Researcher: The target is an antibiotic biosynthesis monooxygenase from Bacillales.

Target sequence: MFVQMKYFIVLAGSSYKVIERFVRKQNEGPSSMEQQQGFLSRELYVKKVDVNKEEVVVLIYWASEAQWQNYNDCLPVNDRLQVEQAELEKLDYIFECSYTNYRVKGGV

Starting nanobody, numbered sequentially: EVQLVESGGGLVQAGDSLRLSCTASGRTIDDLVVAWFRQAPGKEREFVSVIFWPGGVTDYADSVRGRFSISADSAKNTVYLQMNSLKPEDTAVYYCAVLYYDELFGIRRPRDYKHWGQGTQVTVSS

Predicted complex (target, then binder):
């Protein structure tokens, strides 16, 4: 099992904008990520940091690192950068998200 | 100090619909994360649905997606769970809860919710 972490700092009251990216709406089918072979699940965590800032952590679970890598290798570098920039502009960012990749022994 | 009261449970047949209500008192909850959990006999509480009241963003457990719908009414300080196409496996006590995320809390984790209602029984006969 491979666990990817995404980390966001946003303006107070804006965590829902990040959450919206990572949940499936009632009338939507699975996202392109959710349809990838080896995608297992996603967990969402929130915190009010102070009166001005909120935190969102997204944990993404893959059956293996290779299956996560296959997903990331399928997107052109420029398309990945353009998507990330457009998503960041919509989120009222104070601080950029940090990605951390973990290998999990035995489980999560 | 918030108090939560669930209502709307009952005995229904498979295929029926029910609407649960969770009304808060003592504090407005229209800036919080509100969730429904359920507990079948002999099982642990499981996540059903959540709403981020700001922005109206919702999420659902896969077992209820497409059948259940969560919504909120700020004027009544109330969150609803519309349950359609009910199945016997939906039989449980349904609880609403609010998340005060002053620490890093998982939105689907029952242990991270600090304030709970007493629950309302839903029984679905075949």
């Amino acid at each position: 099992m491979f666990v990817q972490m995404k980390y966001f700092i946003v303006l107070a009251g804006s965590s829902y904008k990040v959450i919206e990216r990572f949940v499936r709406k009632q009338n939507e089918g699975p996202s392109s990520m959710e349809q990838q072979q080896g995608f297992l699940s996603r967990e969402l965590y929130v915190k009010k940091v102070d009166v001005n800032k909120e935190e969102v952590v997204v944990l993404i679970y893959w059956a293996s690192e290779a299956q996560w890598q296959n997903y990331n290798d399928c997107l052109p570098v420029n398309d990945r950068l353009q998507v990330e920039q457009a998503e960041l502009e919509k989120l009222d960012y104070i601080f950029e998200c940090s990605y951390t990749n973990y290998r999990v022994k035995g489980g999560v | 100090e918030v108090q939560l009261v669930e209502s709307g449970g009952g005995l229904v047949q498979a295929g029926d619909s029910l609407r649960l209500s969770c009304t808060a008192s003592g504090r407005t909850i229209d800036d919080l994360v509100v969730a429904w959990f359920r507990q079948a006999p002999g099982k642990e509480r499981e996540f059903v649905s959540v709403i981020f009241w700001p922005g109206g963003v919702t999420d659902y457990a896969d077992s209820v997606r497409g059948r259940f719908s969560i919504s909120a009414d700020s004027a009544k300080n109330t969150v609803y769970l519309q349950m359609n196409s009910l199945k016997p496996e939906d039989t449980a006590v349904y609880y609403c809860a609010v998340l005060y995320y002053d620490e890093l809390f998982g939105i689907r984790r029952p242990r991270d919710y600090k304030h709970w209602g007493q629950g309302t029984q839903v029984t679905v006969s075949s």

Modeller: All structures and changes in binding here come from computation, not measurement.

Researcher: What does p.Phe52Tyr + p.Leu104Ala do to the nanobody?

Modeller: It gives a poorer predicted binder, with no reliable pose. Phe52 in CDR2 lies against target Tyr16, Ile19 and Val46, and Leu104 in CDR3 covers target Tyr45, Val46, Lys47 and Val57. Adding a hydroxyl to one greasy patch or uncovering the other could be responsible. The start remains the running best.

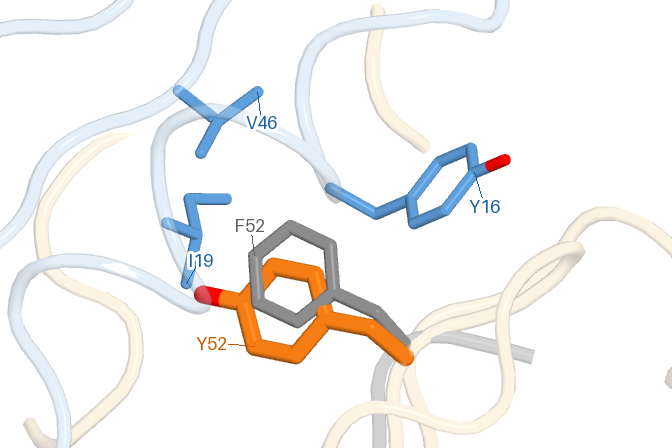
The p.Phe52Tyr swap beside target Tyr16, Ile19 and Val46, with the old side chain gray, the new one orange and target residues blue. Dashes in these pictures mark polar contacts in a single prediction; the text counts only contacts that most of the models share.

Researcher: And p.Tyr101Met, in CDR3?

Modeller: That is predicted to boost binding, and becomes the running best. Methionine keeps tyrosine's contacts with target Val46, Lys47 and Lys48, including the backbone hydrogen bond to Lys48, and also reaches Glu54. Its flexible chain may fit this strand better than a rigid ring.

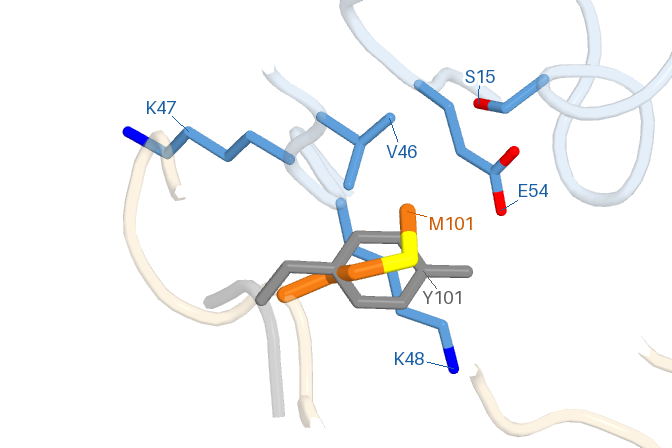
The p.Tyr101Met swap with target Val46, Lys47, Lys48 and Glu54.

Researcher: What about p.Asp102Ser next door?

Modeller: Predicted binding diminishes sharply, and the design cannot be placed with confidence. Asp102 only grazes target Lys47, so its contacts do not explain so large an effect.

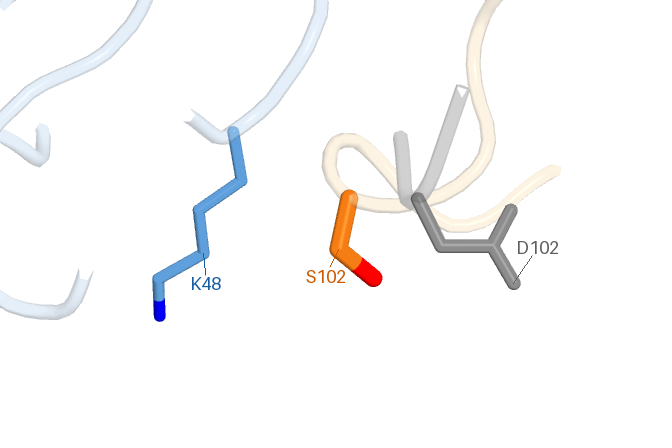
The p.Asp102Ser swap near target Lys48.

Researcher: How does p.Phe52Tyr + p.Tyr100Ser + p.Leu104Glu fare?

Modeller: It is a far poorer predicted binder, without a dependable pose. Tyr100 in CDR3 has no lasting target contact, but Leu104 rests on a largely nonpolar surface bordered by target Glu55. A carboxylate there could be costly, though the other swaps may contribute.

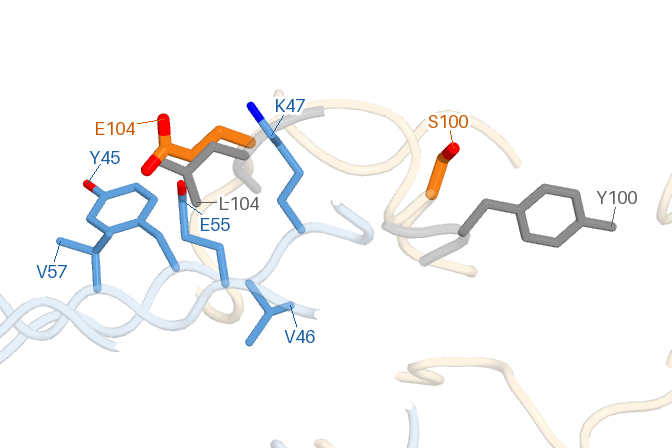
The p.Leu104Glu and p.Tyr100Ser swaps with target Tyr45, Val46, Lys47, Glu55 and Val57.

Researcher: And p.Val57Ala + p.Ile107Pro?

Modeller: Together they are predicted to diminish binding greatly, and no clear pose emerges. The binder's Val57, in CDR2, touches Tyr16 and Glu20 on the target helix, which alanine would struggle to reach. Ile107 in CDR3 contacts target Leu44 and Val46 and makes a backbone hydrogen bond with Leu44. Proline, lacking an amide hydrogen, may disrupt that pairing.

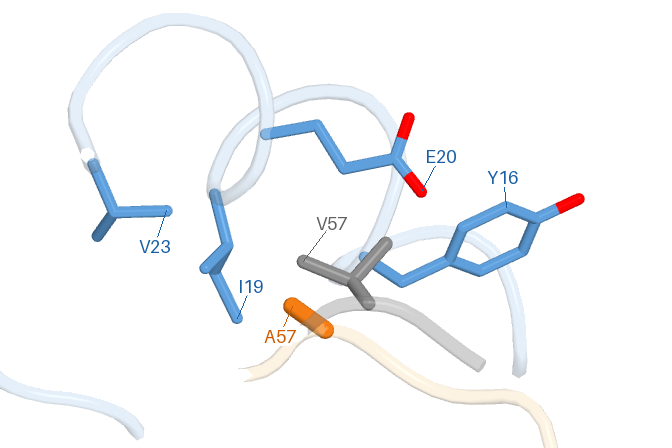
The p.Val57Ala swap with target Tyr16, Ile19, Glu20 and Val23.

Researcher: What comes of p.Leu99Ile + p.Gly106Leu, both in CDR3?

Modeller: A much poorer predicted binder, again with an uncertain pose. Leu99 only brushes target Val46, as Gly106 does Leu44 and Tyr45. Altered branching or added bulk might reshape the loop, but these faint contacts leave the cause open.

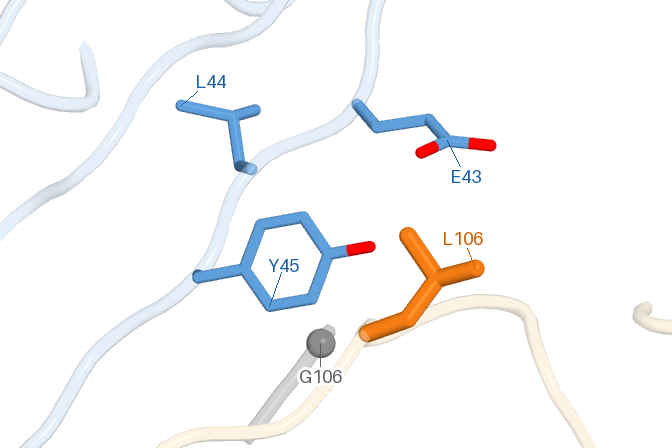
The p.Gly106Leu swap beside target Glu43, Leu44 and Tyr45.

Researcher: How about p.Met101Phe + p.Phe105Pro?

Modeller: Binding is predicted to diminish steeply, with no trustworthy pose. Both CDR3 positions make backbone hydrogen bonds to the target, Met101 to Lys48 and Phe105 to Val46. Proline could break the latter, while phenylalanine gives up methionine's flexibility.

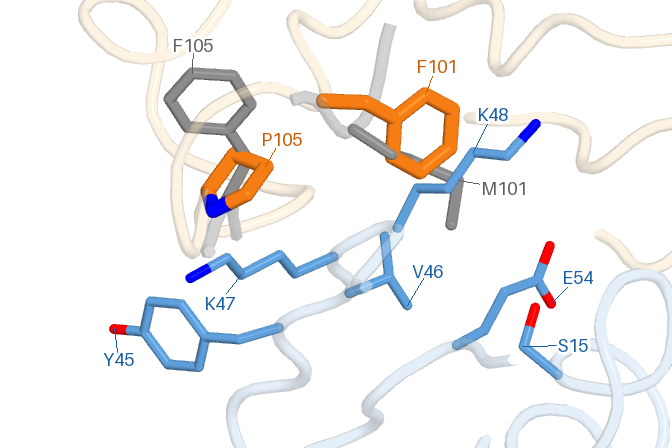
The p.Met101Phe and p.Phe105Pro swaps along target Tyr45, Val46, Lys47 and Lys48.

Researcher: And p.Val57Lys + p.Leu104Lys + p.Phe105Tyr?

Modeller: This design is a far poorer predicted binder and finds no convincing pose. The lysines might seem suited to target Glu20 and Glu55, but they replace hydrophobic side chains lying against Tyr16 and Tyr45, which may cost more. None of the swaps can be blamed individually, and the p.Tyr101Met design is still the running best.

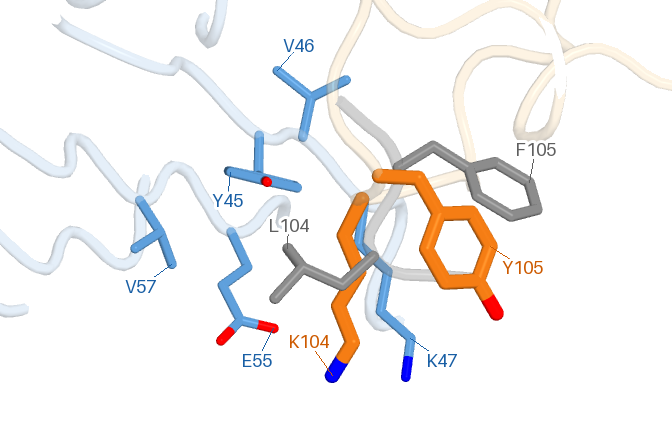
The p.Leu104Lys and p.Phe105Tyr swaps, laid onto the earlier design's pose, with target Tyr45, Val46, Lys47, Glu55 and Val57.

Researcher: What happens with p.Pro54Leu + p.Phe105Ala + p.Gly106Tyr?

Modeller: We get a better predicted binder, and all three swaps enter the running best. In CDR2, Pro54 only skimmed target Tyr16, whereas leucine settles against Gly13 and Tyr16. Ala105 keeps the backbone bond to target Val46, so that bond needs no ring. Tyr106 lies against target Glu43 and Tyr45, while the binder's Arg109 eases off Tyr45. The added packing plausibly helps, but the credit belongs to the set.

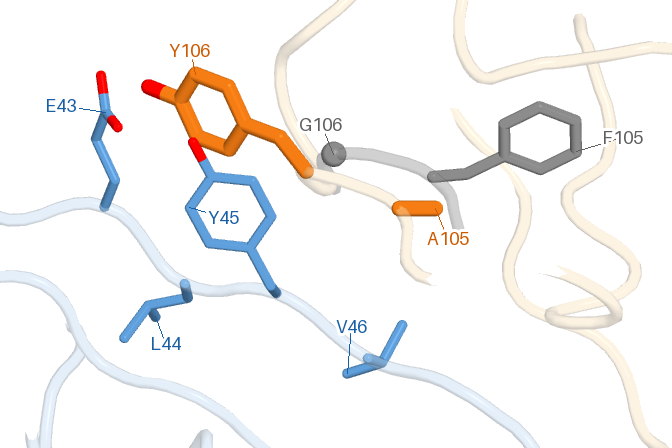
The p.Phe105Ala and p.Gly106Tyr swaps with target Glu43, Leu44, Tyr45 and Val46.

Researcher: From there, what does p.Leu54Ser + p.Thr58Leu + p.Arg109Leu do?

Modeller: It is predicted to diminish binding substantially. Ser54 retains only a faint touch on target Gly13 and Tyr16, a plausible source of the loss. Leu58 in CDR2 merely grazes target Val23 and Arg24, and Leu109 in CDR3 makes no steady contact. A new salt bridge between binder Asp31 and target Lys48 does not compensate.

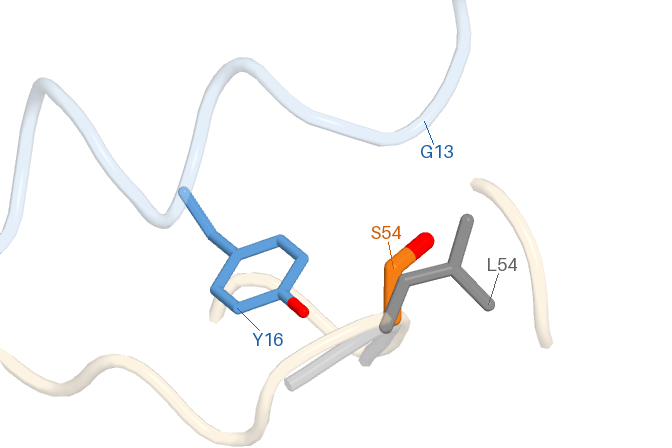
The p.Leu54Ser swap near target Gly13 and Tyr16.

Researcher: And p.Phe52Leu + p.Leu54Phe?

Modeller: The exchange makes a poorer predicted binder. Phe54 meets the same target residues as leucine did, Gly13 and Tyr16. Leu52 holds target Tyr16 and Ile19 but loses Val46, suggesting that the ring at 52 helps span helix and strand.

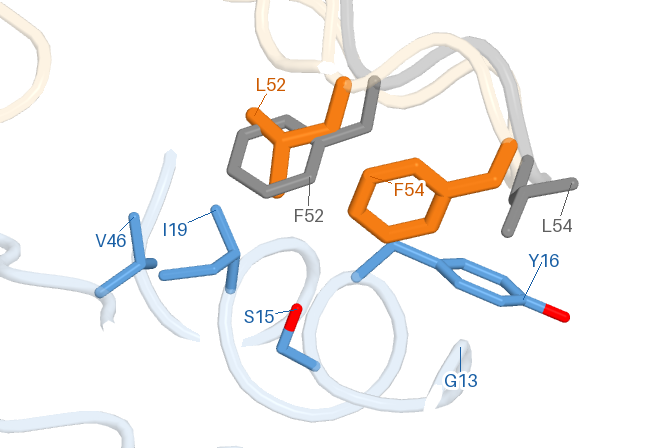
The p.Phe52Leu and p.Leu54Phe swaps with target Gly13, Tyr16, Ile19 and Val46.

Researcher: What about p.Gly55Lys + p.Leu104Ile?

Modeller: Predicted binding is greatly diminished. Ile104 keeps leucine's contacts with target Tyr45, Val46 and Lys47, while Lys55 in CDR2 loses glycine's light touch on Tyr16. Elsewhere, binder Trp53 gains target Tyr16 and Met101 loses Glu54. CDR2 may have shifted, though the contacts give no clear cause.

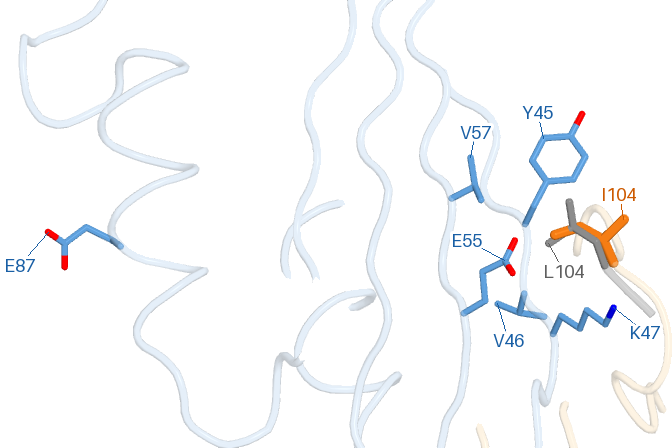
The p.Leu104Ile swap with target Tyr45, Val46 and Lys47.

Researcher: And p.Arg109Asn alone?

Modeller: Predicted binding is essentially unchanged, and the running best stays. Arginine by now only brushes target Tyr45, so losing that touch with asparagine appears to cost little.

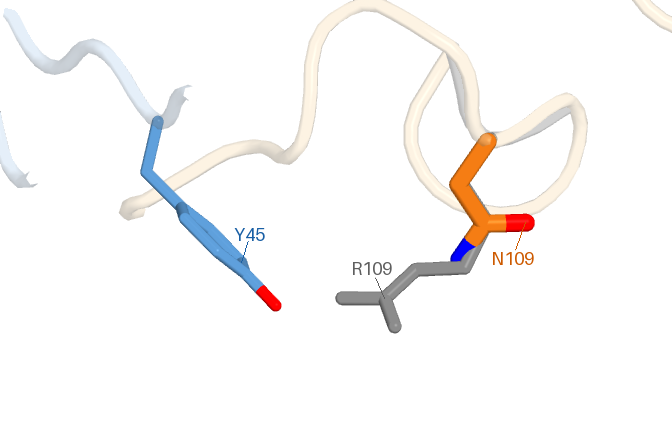
The p.Arg109Asn swap near target Tyr45.

Researcher: How does p.Val33Ile + p.Met101Gly + p.Arg109Ser compare?

Modeller: It comes out about level in predicted binding and is not kept. Gly101 gives up methionine's packing and its backbone bond, just skimming target Lys48, and Ser109 leaves Tyr45. However, Ile33 in CDR1 reaches target Val46, where valine had no steady contact. That gain may offset the losses.

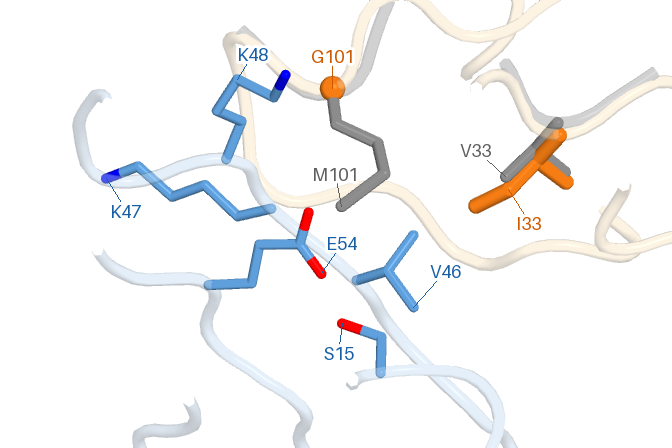
The p.Met101Gly and p.Val33Ile swaps with target Val46, Lys47, Lys48 and Glu54.

Researcher: What does p.Phe52Asn do?

Modeller: It yields a much poorer predicted binder with no reliable pose. This lone swap shows that the position matters: a small polar amide probably cannot replace a ring nestled among target Tyr16, Ile19 and Val46.

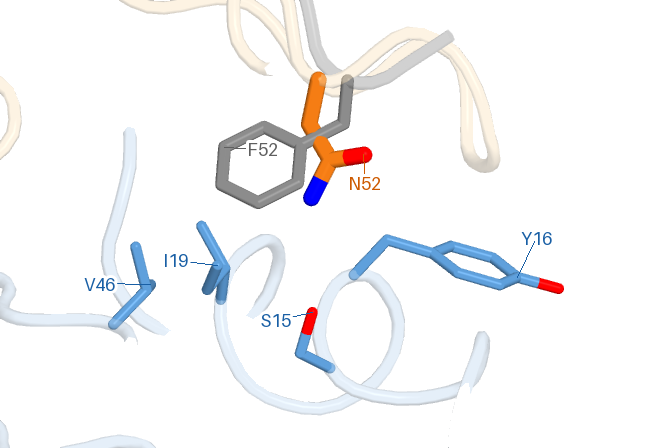
The p.Phe52Asn swap with target Tyr16, Ile19 and Val46.

Researcher: And p.Asp102Ser + p.Lys114Gly?

Modeller: The pair is predicted to boost binding and joins the running best. The contacts do not say why. Ser102 grazes target Lys47 as aspartate did, and position 114 in CDR3 has no steady contact either way. Binder Met101 even loses target Glu54, and Leu104 loses Lys47. Since p.Asp102Ser alone fared badly in an earlier design, its effect seems to depend on the surrounding sequence.

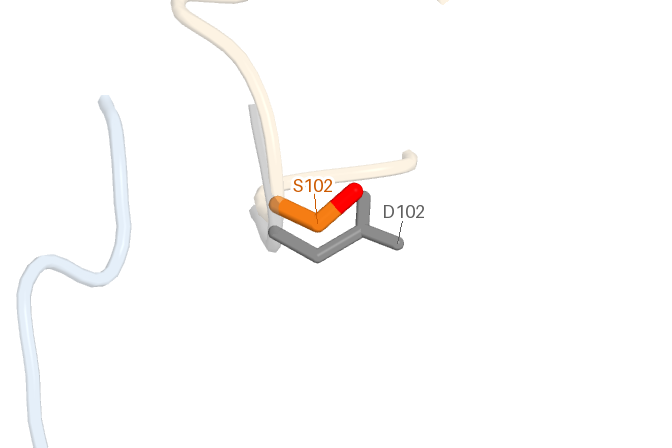
The p.Asp102Ser swap, with no target residue close enough to be drawn.

Researcher: What about p.Gly55Ile?

Modeller: Binding is predicted to diminish heavily. Isoleucine presses against target Tyr16, which glycine only brushed, but binder Phe52 loses Tyr16 and Leu54 loses both Gly13 and Tyr16. Together with the lysine design, this suggests that CDR2 needs glycine's small size or backbone freedom here.

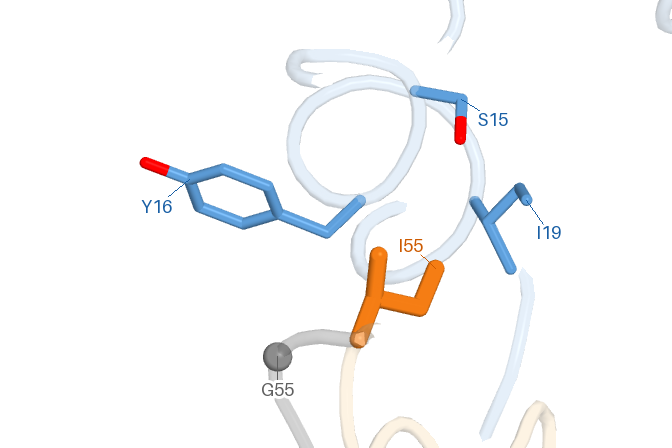
The p.Gly55Ile swap with target Ser15, Tyr16 and Ile19.

Researcher: And p.Ala105Pro?

Modeller: That is a far poorer predicted binder, with no secure pose. Phenylalanine and alanine both support the backbone hydrogen bond to target Val46. Proline cannot donate such a bond and restricts the backbone, which probably spoils the pairing.

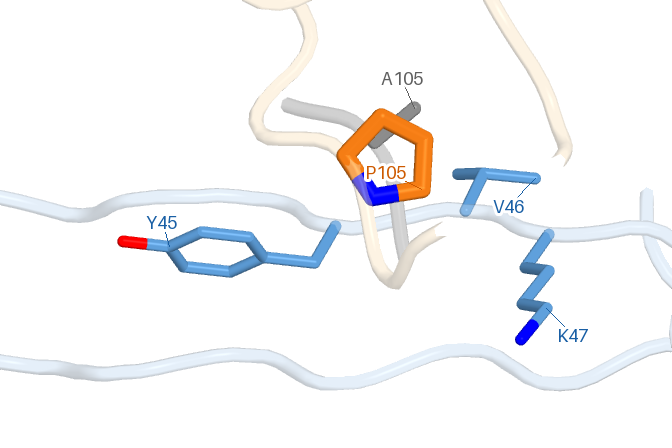
The p.Ala105Pro swap with target Tyr45, Val46 and Lys47.

Researcher: What does p.Leu104Ser do?

Modeller: It is predicted to diminish binding by a wide margin. Leucine sits snugly on target Tyr45, Val46 and Val57, while serine only skims Tyr45, Val46, Lys47 and Glu55. Lost hydrophobic packing is the likely reason.

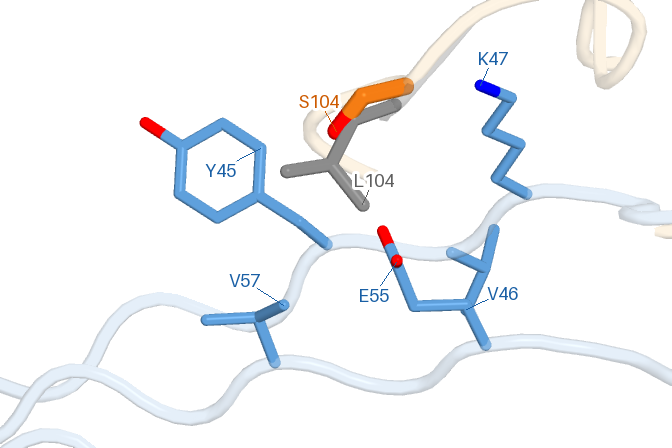
The p.Leu104Ser swap with target Tyr45, Val46, Lys47, Glu55 and Val57.

Researcher: Which design is best overall?

Modeller: The one carrying p.Pro54Leu + p.Tyr101Met + p.Asp102Ser + p.Phe105Ala + p.Gly106Tyr + p.Lys114Gly. It is a far better predicted binder than the start, though confidence in its interface is only moderate.

Its sequence: EVQLVESGGGLVQAGDSLRLSCTASGRTIDDLVVAWFRQAPGKEREFVSVIFWLGGVTDYADSVRGRFSISADSAKNTVYLQMNSLKPEDTAVYYCAVLYMSELAYIRRPRDYGHWGQGTQVTVSS

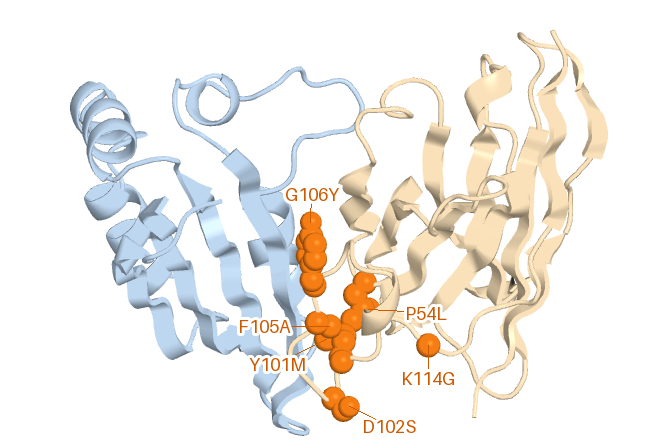
The final complex, with the target pale blue, the binder pale orange and side chains that differ from the start as orange spheres.

Researcher: So what does this target want from a binder?

Modeller: The predictions favor hydrophobic CDR2 side chains against its helix: Phe52 bridging target Tyr16, Ile19 and Val46, with the binder's Leu54 and Val57 also on Tyr16, and glycine kept at 55.

Along the target strand, they favor CDR3 backbone hydrogen bonds from positions 101, 105 and 107 to target Lys48, Val46 and Leu44. Methionine suits 101, leucine suits 104, and alanine suffices at 105 alongside Tyr106, which covers target Glu43 and Tyr45. Position 109 appears tolerant.

The binder's Asp59 touches target Val23, framework Asp62 forms a salt bridge with target Arg24, and binder Tyr60, Arg65 and Phe68 engage the Arg24 to Gln26 loop, although no swap tests these.

The predictions argue against small or polar residues at 52 and 104, bulk at 55, and proline where the backbone pairs with the target, most clearly at 105.